Interviewer: The target is imidazole glycerol phosphate synthase subunit HisH from Thermoproteaceae: MVRVGIINYGVGNLGSLINAFRRVGSEPTIINEPGEFMNVNAIVLPGVGSFDAAMSRLDKFKDALTGIRGSMPILGICLGLQVMFEASDEGSLGGLSWYPGRVNRLKGPRVPHIGWDLVKTVKPCELLSDNGYFYFMHSYAVINPGGEIPYSGITHYGGDSILSVLCDERVVTFGVQFHPEKSSKNGLEVLRRFIEIARK

The starting nanobody, numbered sequentially, is: QVQLQESGGGLVQAGGSLRLSCAASGRNLNVSRMAWFRQTPGKEREFVAAIMDKGDVTLYADSVKGRLTISRGNAKNTVSLQMNVLKPDDTAVYYCAASVLDGGYLKLYWGQGTQVTVSS

Predicted complex (target, then binder):
Amino acid sequence: MVRVGIINYGVGNLGSLINAFRRVGSEPTIINEPGEFMNVNAIVLPGVGSFDAAMSRLDKFKDALTGIRGSMPILGICLGLQVMFEASDEGSLGGLSWYPGRVNRLKGPRVPHIGWDLVKTVKPCELLSDNGYFYFMHSYAVINPGGEIPYSGITHYGGDSILSVLCDERVVTFGVQFHPEKSSKNGLEVLRRFIEIARK
Amino acid sequence: QVQLQESGGGLVQAGGSLRLSCAASGRNLNVSRMAWFRQTPGKEREFVAAIMDKGDVTLYADSVKGRLTISRGNAKNTVSLQMNVLKPDDTAVYYCAASVLDGGYLKLYWGQGTQVTVSS
């Protein structure tokens, strides 16, 4: 059974995410120390807490996470996608800086962006191949991503395009702005595809 | 079917050095990761160091960083642990572990352990 390591930021509730991974036939486990990477097939950066709270906890994981890119699949969910960038309007700490740019506060008429919305697939990705509706709940995003960012999906918000699917197959690193654990069958399929990537 | 053989343990004075070695053997092995753990009586086994996949990414527990060094050996499916500036608190049975990839499953195998004793 594929064992999925979910990084513990020390804040927030991981129950829905754990249940979703169990439903798609994986063995989810909470990771508190970098040495626990030894026993998992894939890593998940969850979407709970604040940017600075996550980055404070991720400080001890940074070298390990960067080192396993390309050899172990990584999925960032909501906040977990955002920490892959250089900085965020939400906080003062630097991100993992795997991708260039800043996560910005949304400026549309309805912030936070809450509810079901369309993810438009603009490039091929093993994680998601078709357009679909997913559940969003966030106040910050990567807005109008440039060509240097390996995105495969966007969502339209307030006249802008926001990064909704990051797909860096070169180093087996993925991210979604939506919450697949709250996105019904469409979300479970994203998680199932992630598990199949880890099975290889 | 998969066997791990540790060697290099023994008695050493505080401040001294030891080098542990481990080799994995078996039919059609696909060893992905190798690691060292240690255990003192009455305590749970604790992580020491790992070398992840063939990319030579290394991980260390905070308590050993800078003193212990894990590396791949010259022979296939081998790992060593160079242990410097040893302290009495490093006294433990040291276990080699290997993660073997089989059909998308990660299966963990353990050696029988080698005793390291650091005298004060």

Designer: Every structure and every effect on binding here is predicted by computer, not measured.

Interviewer: What does D53L/S99V/L106I do to the nanobody?

Designer: The modelled interaction gets weaker. In CDR3, I106 extends its packing from target N39 to V40 and N41, but V99 can only lean on target M38, whose backbone serine hydrogen-bonded. In CDR2, position 53 lets go of target S71. Those losses may outweigh the gain, so the starting design remains the template.

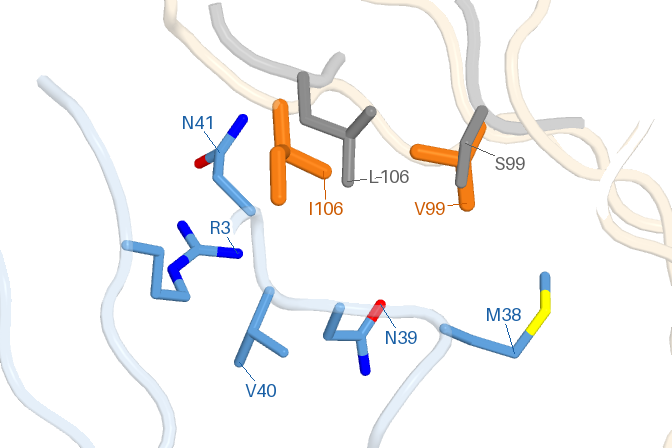
L106I and S99V near target M38, N39, V40 and N41, with old side chains gray, new ones orange and target residues blue. Only one of the repeated predictions is pictured each time, with dashes for its possible hydrogen bonds; the description keeps to bonds found in a majority of the models.

Interviewer: And G104W/Y105G, in CDR3?

Designer: The prediction is about level, so the template stays. Binder Y105 gives up its packing on target M1, and W104 finds no lasting partner. The M1 contact may be dispensable, or offset by new packing elsewhere on target M38 and P34.

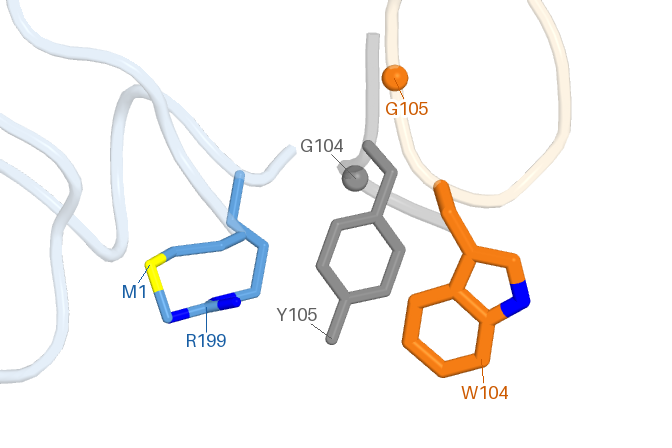
G104W and Y105G near target M1 and R199.

Interviewer: What about V57T/G104A?

Designer: Again the modelled interaction hardly moves, and neither is kept. In CDR2, threonine is shaped much like valine and rests on target G67 just as it did. Binder G104 only grazed target N41 and R199, so alanine has little to lose.

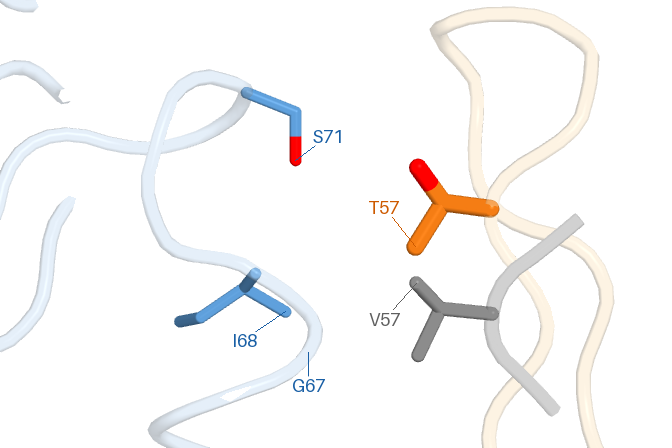
V57T beside target G67, I68 and S71.

Interviewer: How does D53S/V57M/A97G fare?

Designer: It comes out behind in the prediction. Binder positions 53 and 57 leave target S71 and G67, and CDR3 position 97 loses its faint touch on target M38. The nanobody shifts, making new framework contacts that apparently don't compensate. I can't single out one substitution.

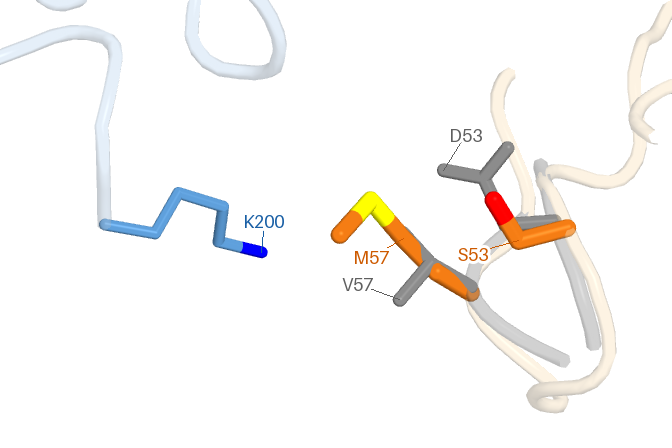
D53S and V57M with target K200, the old binder laid onto the new pose.

Interviewer: What happens with L106I alone?

Designer: The modelled interaction gets stronger, and this becomes the template. Leucine packed on target N39, while isoleucine also reaches V40. Branching closer to the backbone probably suits this stretch of target loop. It also suggests the first round's setback came from the accompanying substitutions.

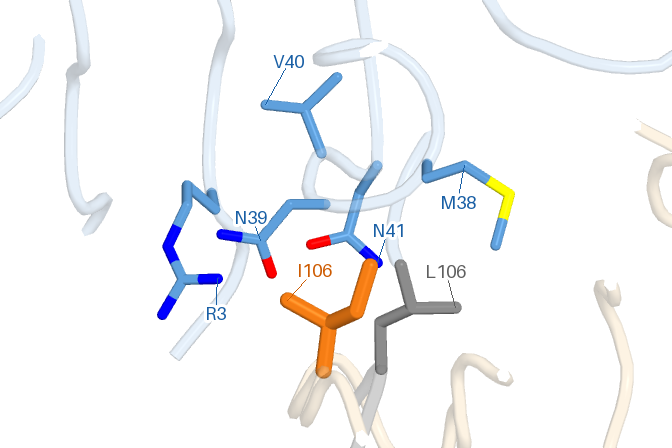
L106I beside target M38, N39, V40 and N41.

Interviewer: On that template, V57P/G103D?

Designer: That comes out far ahead in the prediction, and both are carried forward. Valine sat on target G67, whereas proline packs on S71, and the backbone of binder D53 now hydrogen-bonds to S71 too. Binder Y105 slips off target M1, and CDR3 position 103 only brushes target R199, before and after. Proline may stiffen CDR2 in a useful shape, but the pair shares the credit.

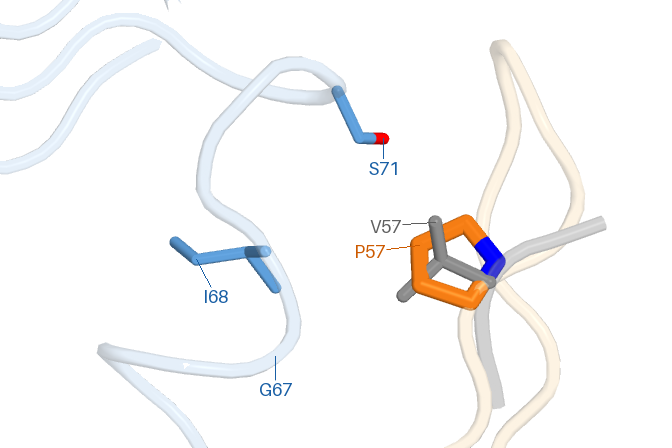
V57P beside target G67, I68 and S71.

Interviewer: What does this round's G104S do?

Designer: It leaves the modelled interaction essentially unchanged, so glycine stays. G104 skimmed target M1, V2, N41 and R199, and S104 hydrogen-bonds to N41 through its backbone. An extra hydrogen bond need not pay, perhaps because water already satisfies those groups.

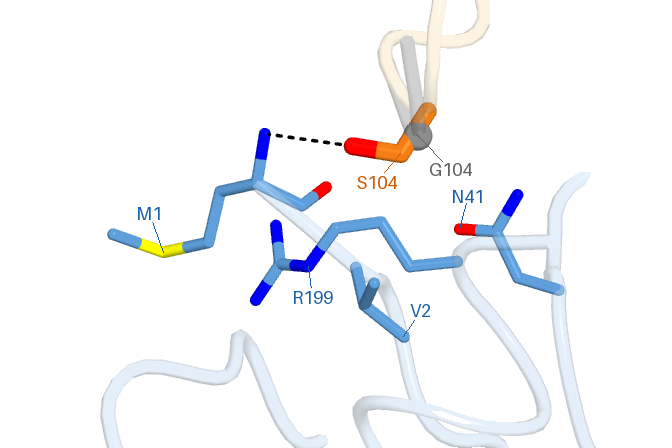
G104S near target M1, V2, N41 and R199.

Interviewer: And D53H?

Designer: The modelled interaction weakens. The backbone hydrogen bond from binder 53 to target S71 disappears, leaving a glancing contact. Histidine has the same backbone atoms, so I infer that changing the side chain disturbs how CDR2 sits.

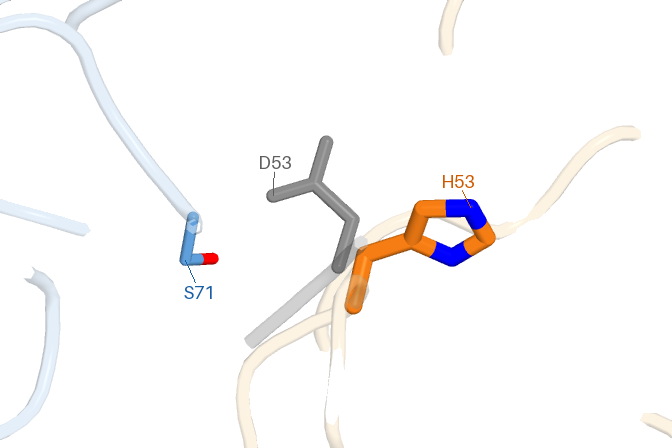
D53H beside target S71.

Interviewer: Back in CDR3, what about G104H/I106V?

Designer: This pair falls behind in the prediction. Histidine remains at the fringe, as glycine was. Binder I106 covers target N39, V40 and N41 in the template, but valine, one carbon shorter, keeps only N39. Lost reach is a plausible cause, though the substitutions aren't separated.

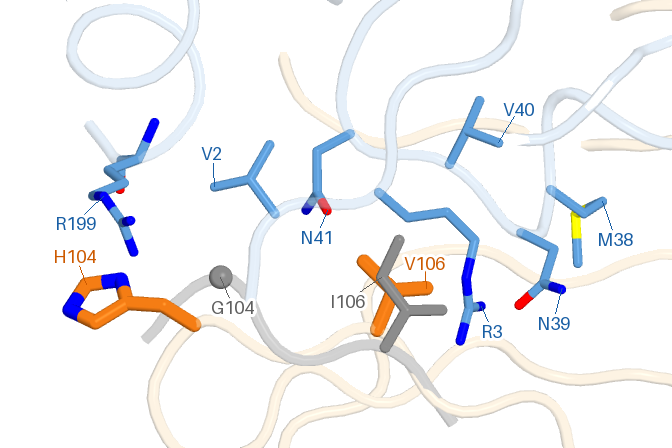
G104H and I106V near target M38, N39, V40, N41 and R199.

Interviewer: What comes of R33Y/K54S?

Designer: It lands far behind in the prediction, with no reliable binding arrangement. In the template, R33 of CDR1 packs on target M38 and hydrogen-bonds to the backbone of target F37, M38 and V40. Arginine can donate to several carbonyls at once, which tyrosine cannot. Binder K54, in CDR2, packs on target S71 and bonds to the backbone of K200, probably beyond serine's reach. Either loss could matter.

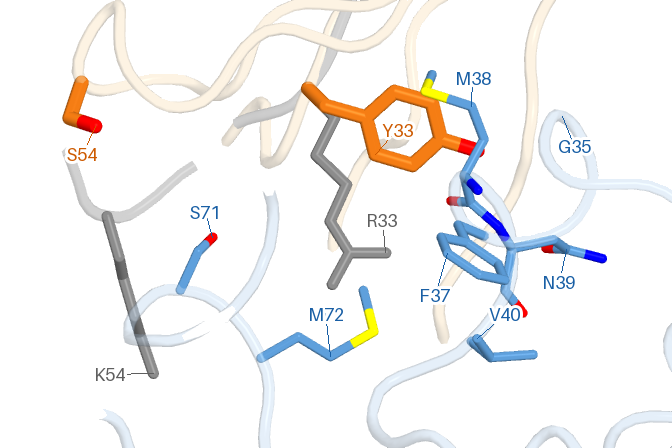
R33Y and K54S near target F37, M38, V40 and S71, the variant laid onto the earlier design's pose.

Interviewer: How about L59G, in CDR2?

Designer: The modelled interaction gets weaker. Leucine packs on target F37, A64 and I68, a hydrophobic patch, while glycine scarcely reaches G67. The nanobody shifts: binder F47 leaves target G35, M52 leaves target M38, and D53 loses its bond to target S71. Binder E44 also ends up near the like-charged target E33. Leucine seems to hold the wider interface in place.

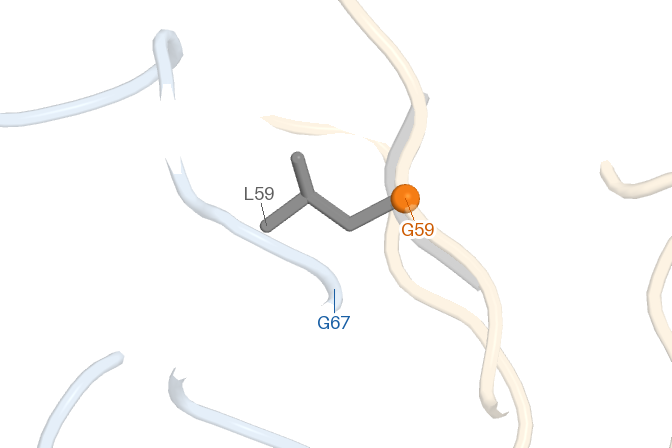
L59G near target G67, the old binder laid onto the new pose.

Interviewer: And A98F/G104L, both in CDR3?

Designer: They come out behind in the prediction. Binder position 98 loses a marginal contact with target M38, while L104 gains a hydrogen bond between its backbone and that of target M1. These small changes don't explain the result.

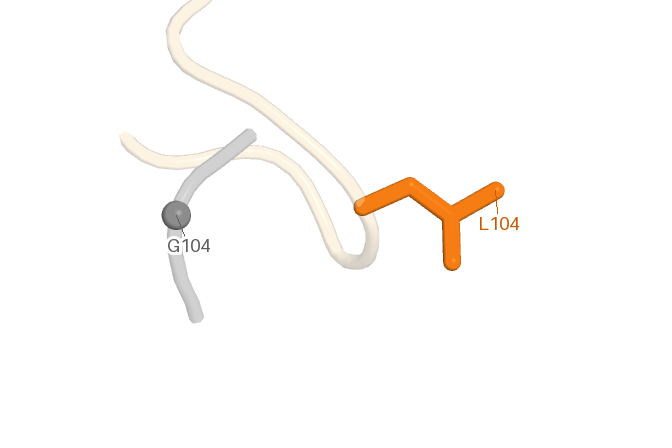
G104L, with the old binder laid onto the new pose and no target residue close enough to draw.

Interviewer: What does serine do at 59, in L59S?

Designer: The modelled interaction gets much weaker. Serine hydrogen-bonds to target S71 and the G67 backbone, and packs on G67 and I68, but abandons F37 and A64. The nanobody shifts again, pulling binder M52 off target F37 and M38. Even a new salt bridge from binder E44 to target K60 doesn't rescue it. Together with glycine, this suggests that 59 needs hydrophobic bulk.

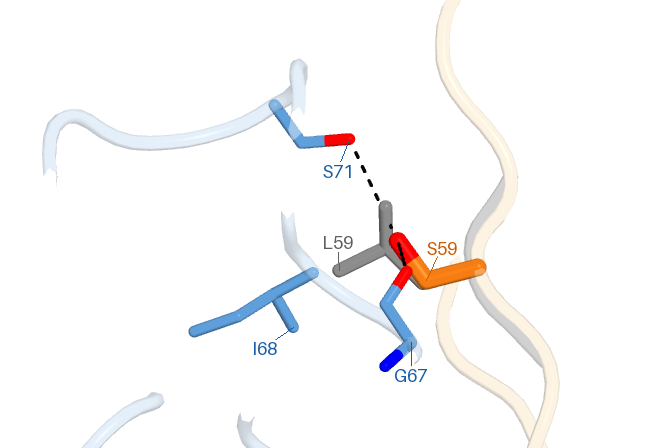
L59S near target G67, I68 and S71, the old binder laid onto the new pose.

Interviewer: In CDR1, what about A35L?

Designer: It falls far behind in the prediction, which offers no trustworthy placement of the nanobody. Alanine packs directly on target M38, as do binder R33, M52 and L108. Leucine probably takes up the space that methionine needs.

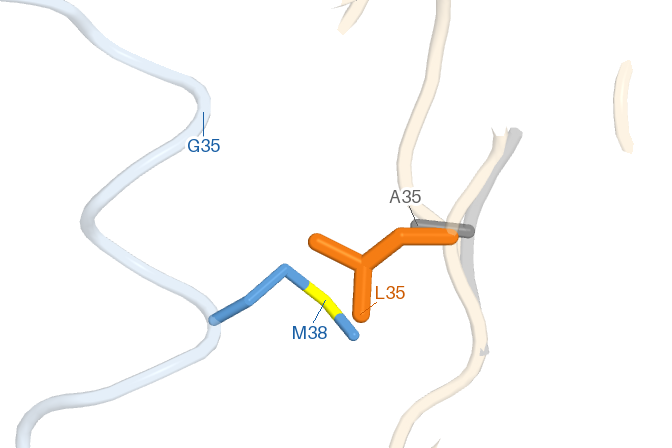
A35L near target G35 and M38, the variant laid onto the earlier design's pose.

Interviewer: And this round's M34I/S99L?

Designer: The pair is also far behind in the prediction, and its position on the target is uncertain. Binder M34, in CDR1, hardly meets target M38, though replacing it could disturb the nanobody's core. Leucine at 99 lacks the hydroxyl that bonds to the M38 backbone, as valine did in the first round. That makes S99 look valuable, but it hasn't been changed alone.

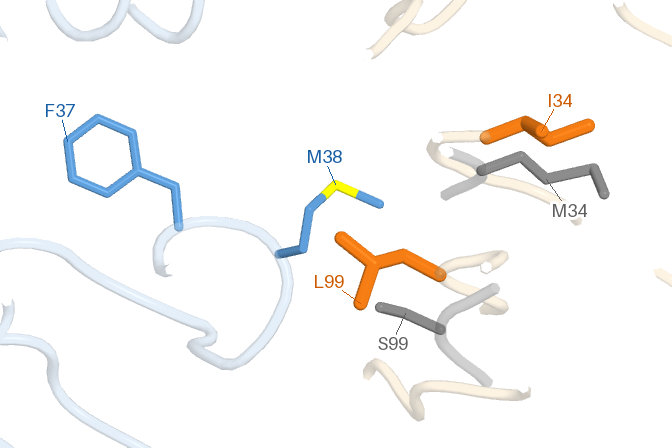
M34I and S99L near target F37 and M38.

Interviewer: How does G55L/T58K/L101I fare?

Designer: The modelled interaction strengthens, and all three enter the template. In CDR2, G55 had no consistent contact, but leucine packs on target G70, and its backbone bonds to target S71 as D53 lets go. Binder P57 gains packing on target I68. Position 58 still has no regular partner, and 101, in CDR3, still only grazes target N41. The contacts point to L55, without isolating it.

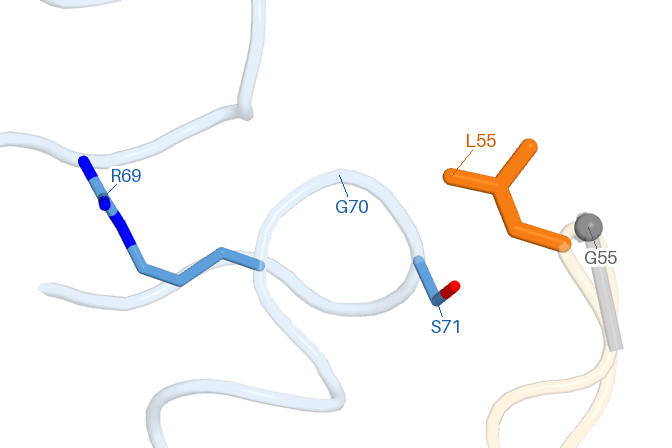
G55L beside target R69, G70 and S71.

Interviewer: What about P57Y/I101D?

Designer: They make the modelled interaction much weaker, so the template stands. Proline nestles against target G67, I68 and S71. Tyrosine keeps only G67 of those, adding a hydrogen bond to the target D63 backbone, and binder D101 bonds to target N41. Meanwhile binder L59 loses target I68, and binder F37 loses target G35. Two new hydrogen bonds apparently can't replace the close packing.

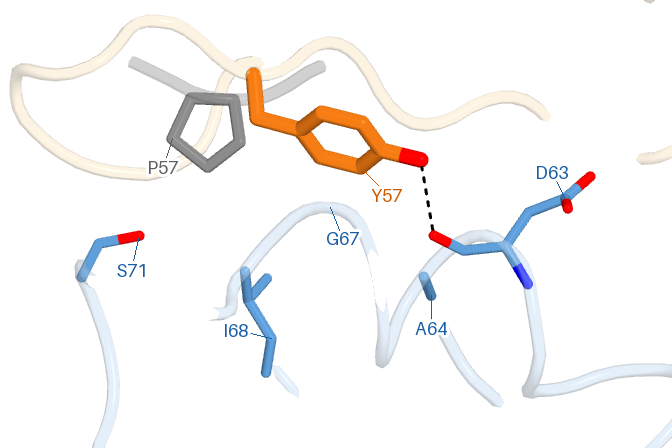
P57Y beside target D63, A64, G67, I68 and S71.

Interviewer: Which design is best overall?

Designer: The one carrying G55L/V57P/T58K/L101I/G103D/L106I. It comes out far ahead of the start in the prediction, with a confidently modelled interface, and its sequence is: QVQLQESGGGLVQAGGSLRLSCAASGRNLNVSRMAWFRQTPGKEREFVAAIMDKLDPKLYADSVKGRLTISRGNAKNTVSLQMNVLKPDDTAVYYCAASVIDDGYIKLYWGQGTQVTVSS

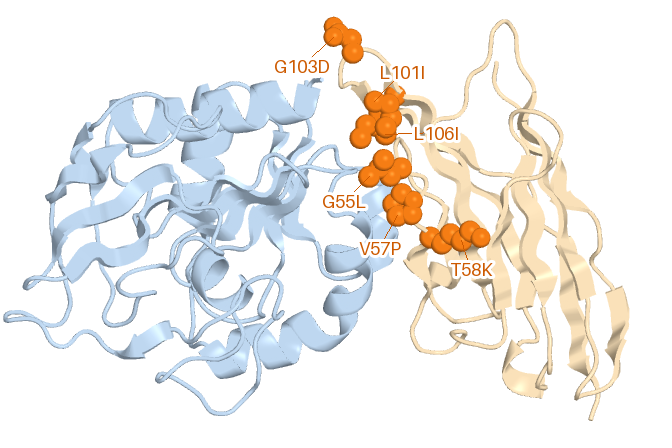
The whole final complex, with the target pale blue, the binder pale orange and side chains that differ from the start as orange spheres.

Interviewer: So what does this target want from a binder?

Designer: The predictions favor enclosing target M38 while hydrogen-bonding to the backbone around it. On the binder, that means a small residue at 35, hydrophobic M52 and L108 alongside, and probably arginine at 33 and serine at 99 as donors. Isoleucine at 106 suits target N39 to N41, while framework F37 and F47 cover target G35.

Along target A64 to S71, they favor close CDR2 packing: hydrophobic leucine at 59 and, judging from combined substitutions, compact proline at 57 and leucine at 55. Binder K54 reaches the target K200 backbone, and K65 pairs with target D63. Position 104 accepts serine but shows no benefit from it.

They disfavor bulk at 35, histidine at 53, a small residue at 59, and trading snug packing for scattered hydrogen bonds.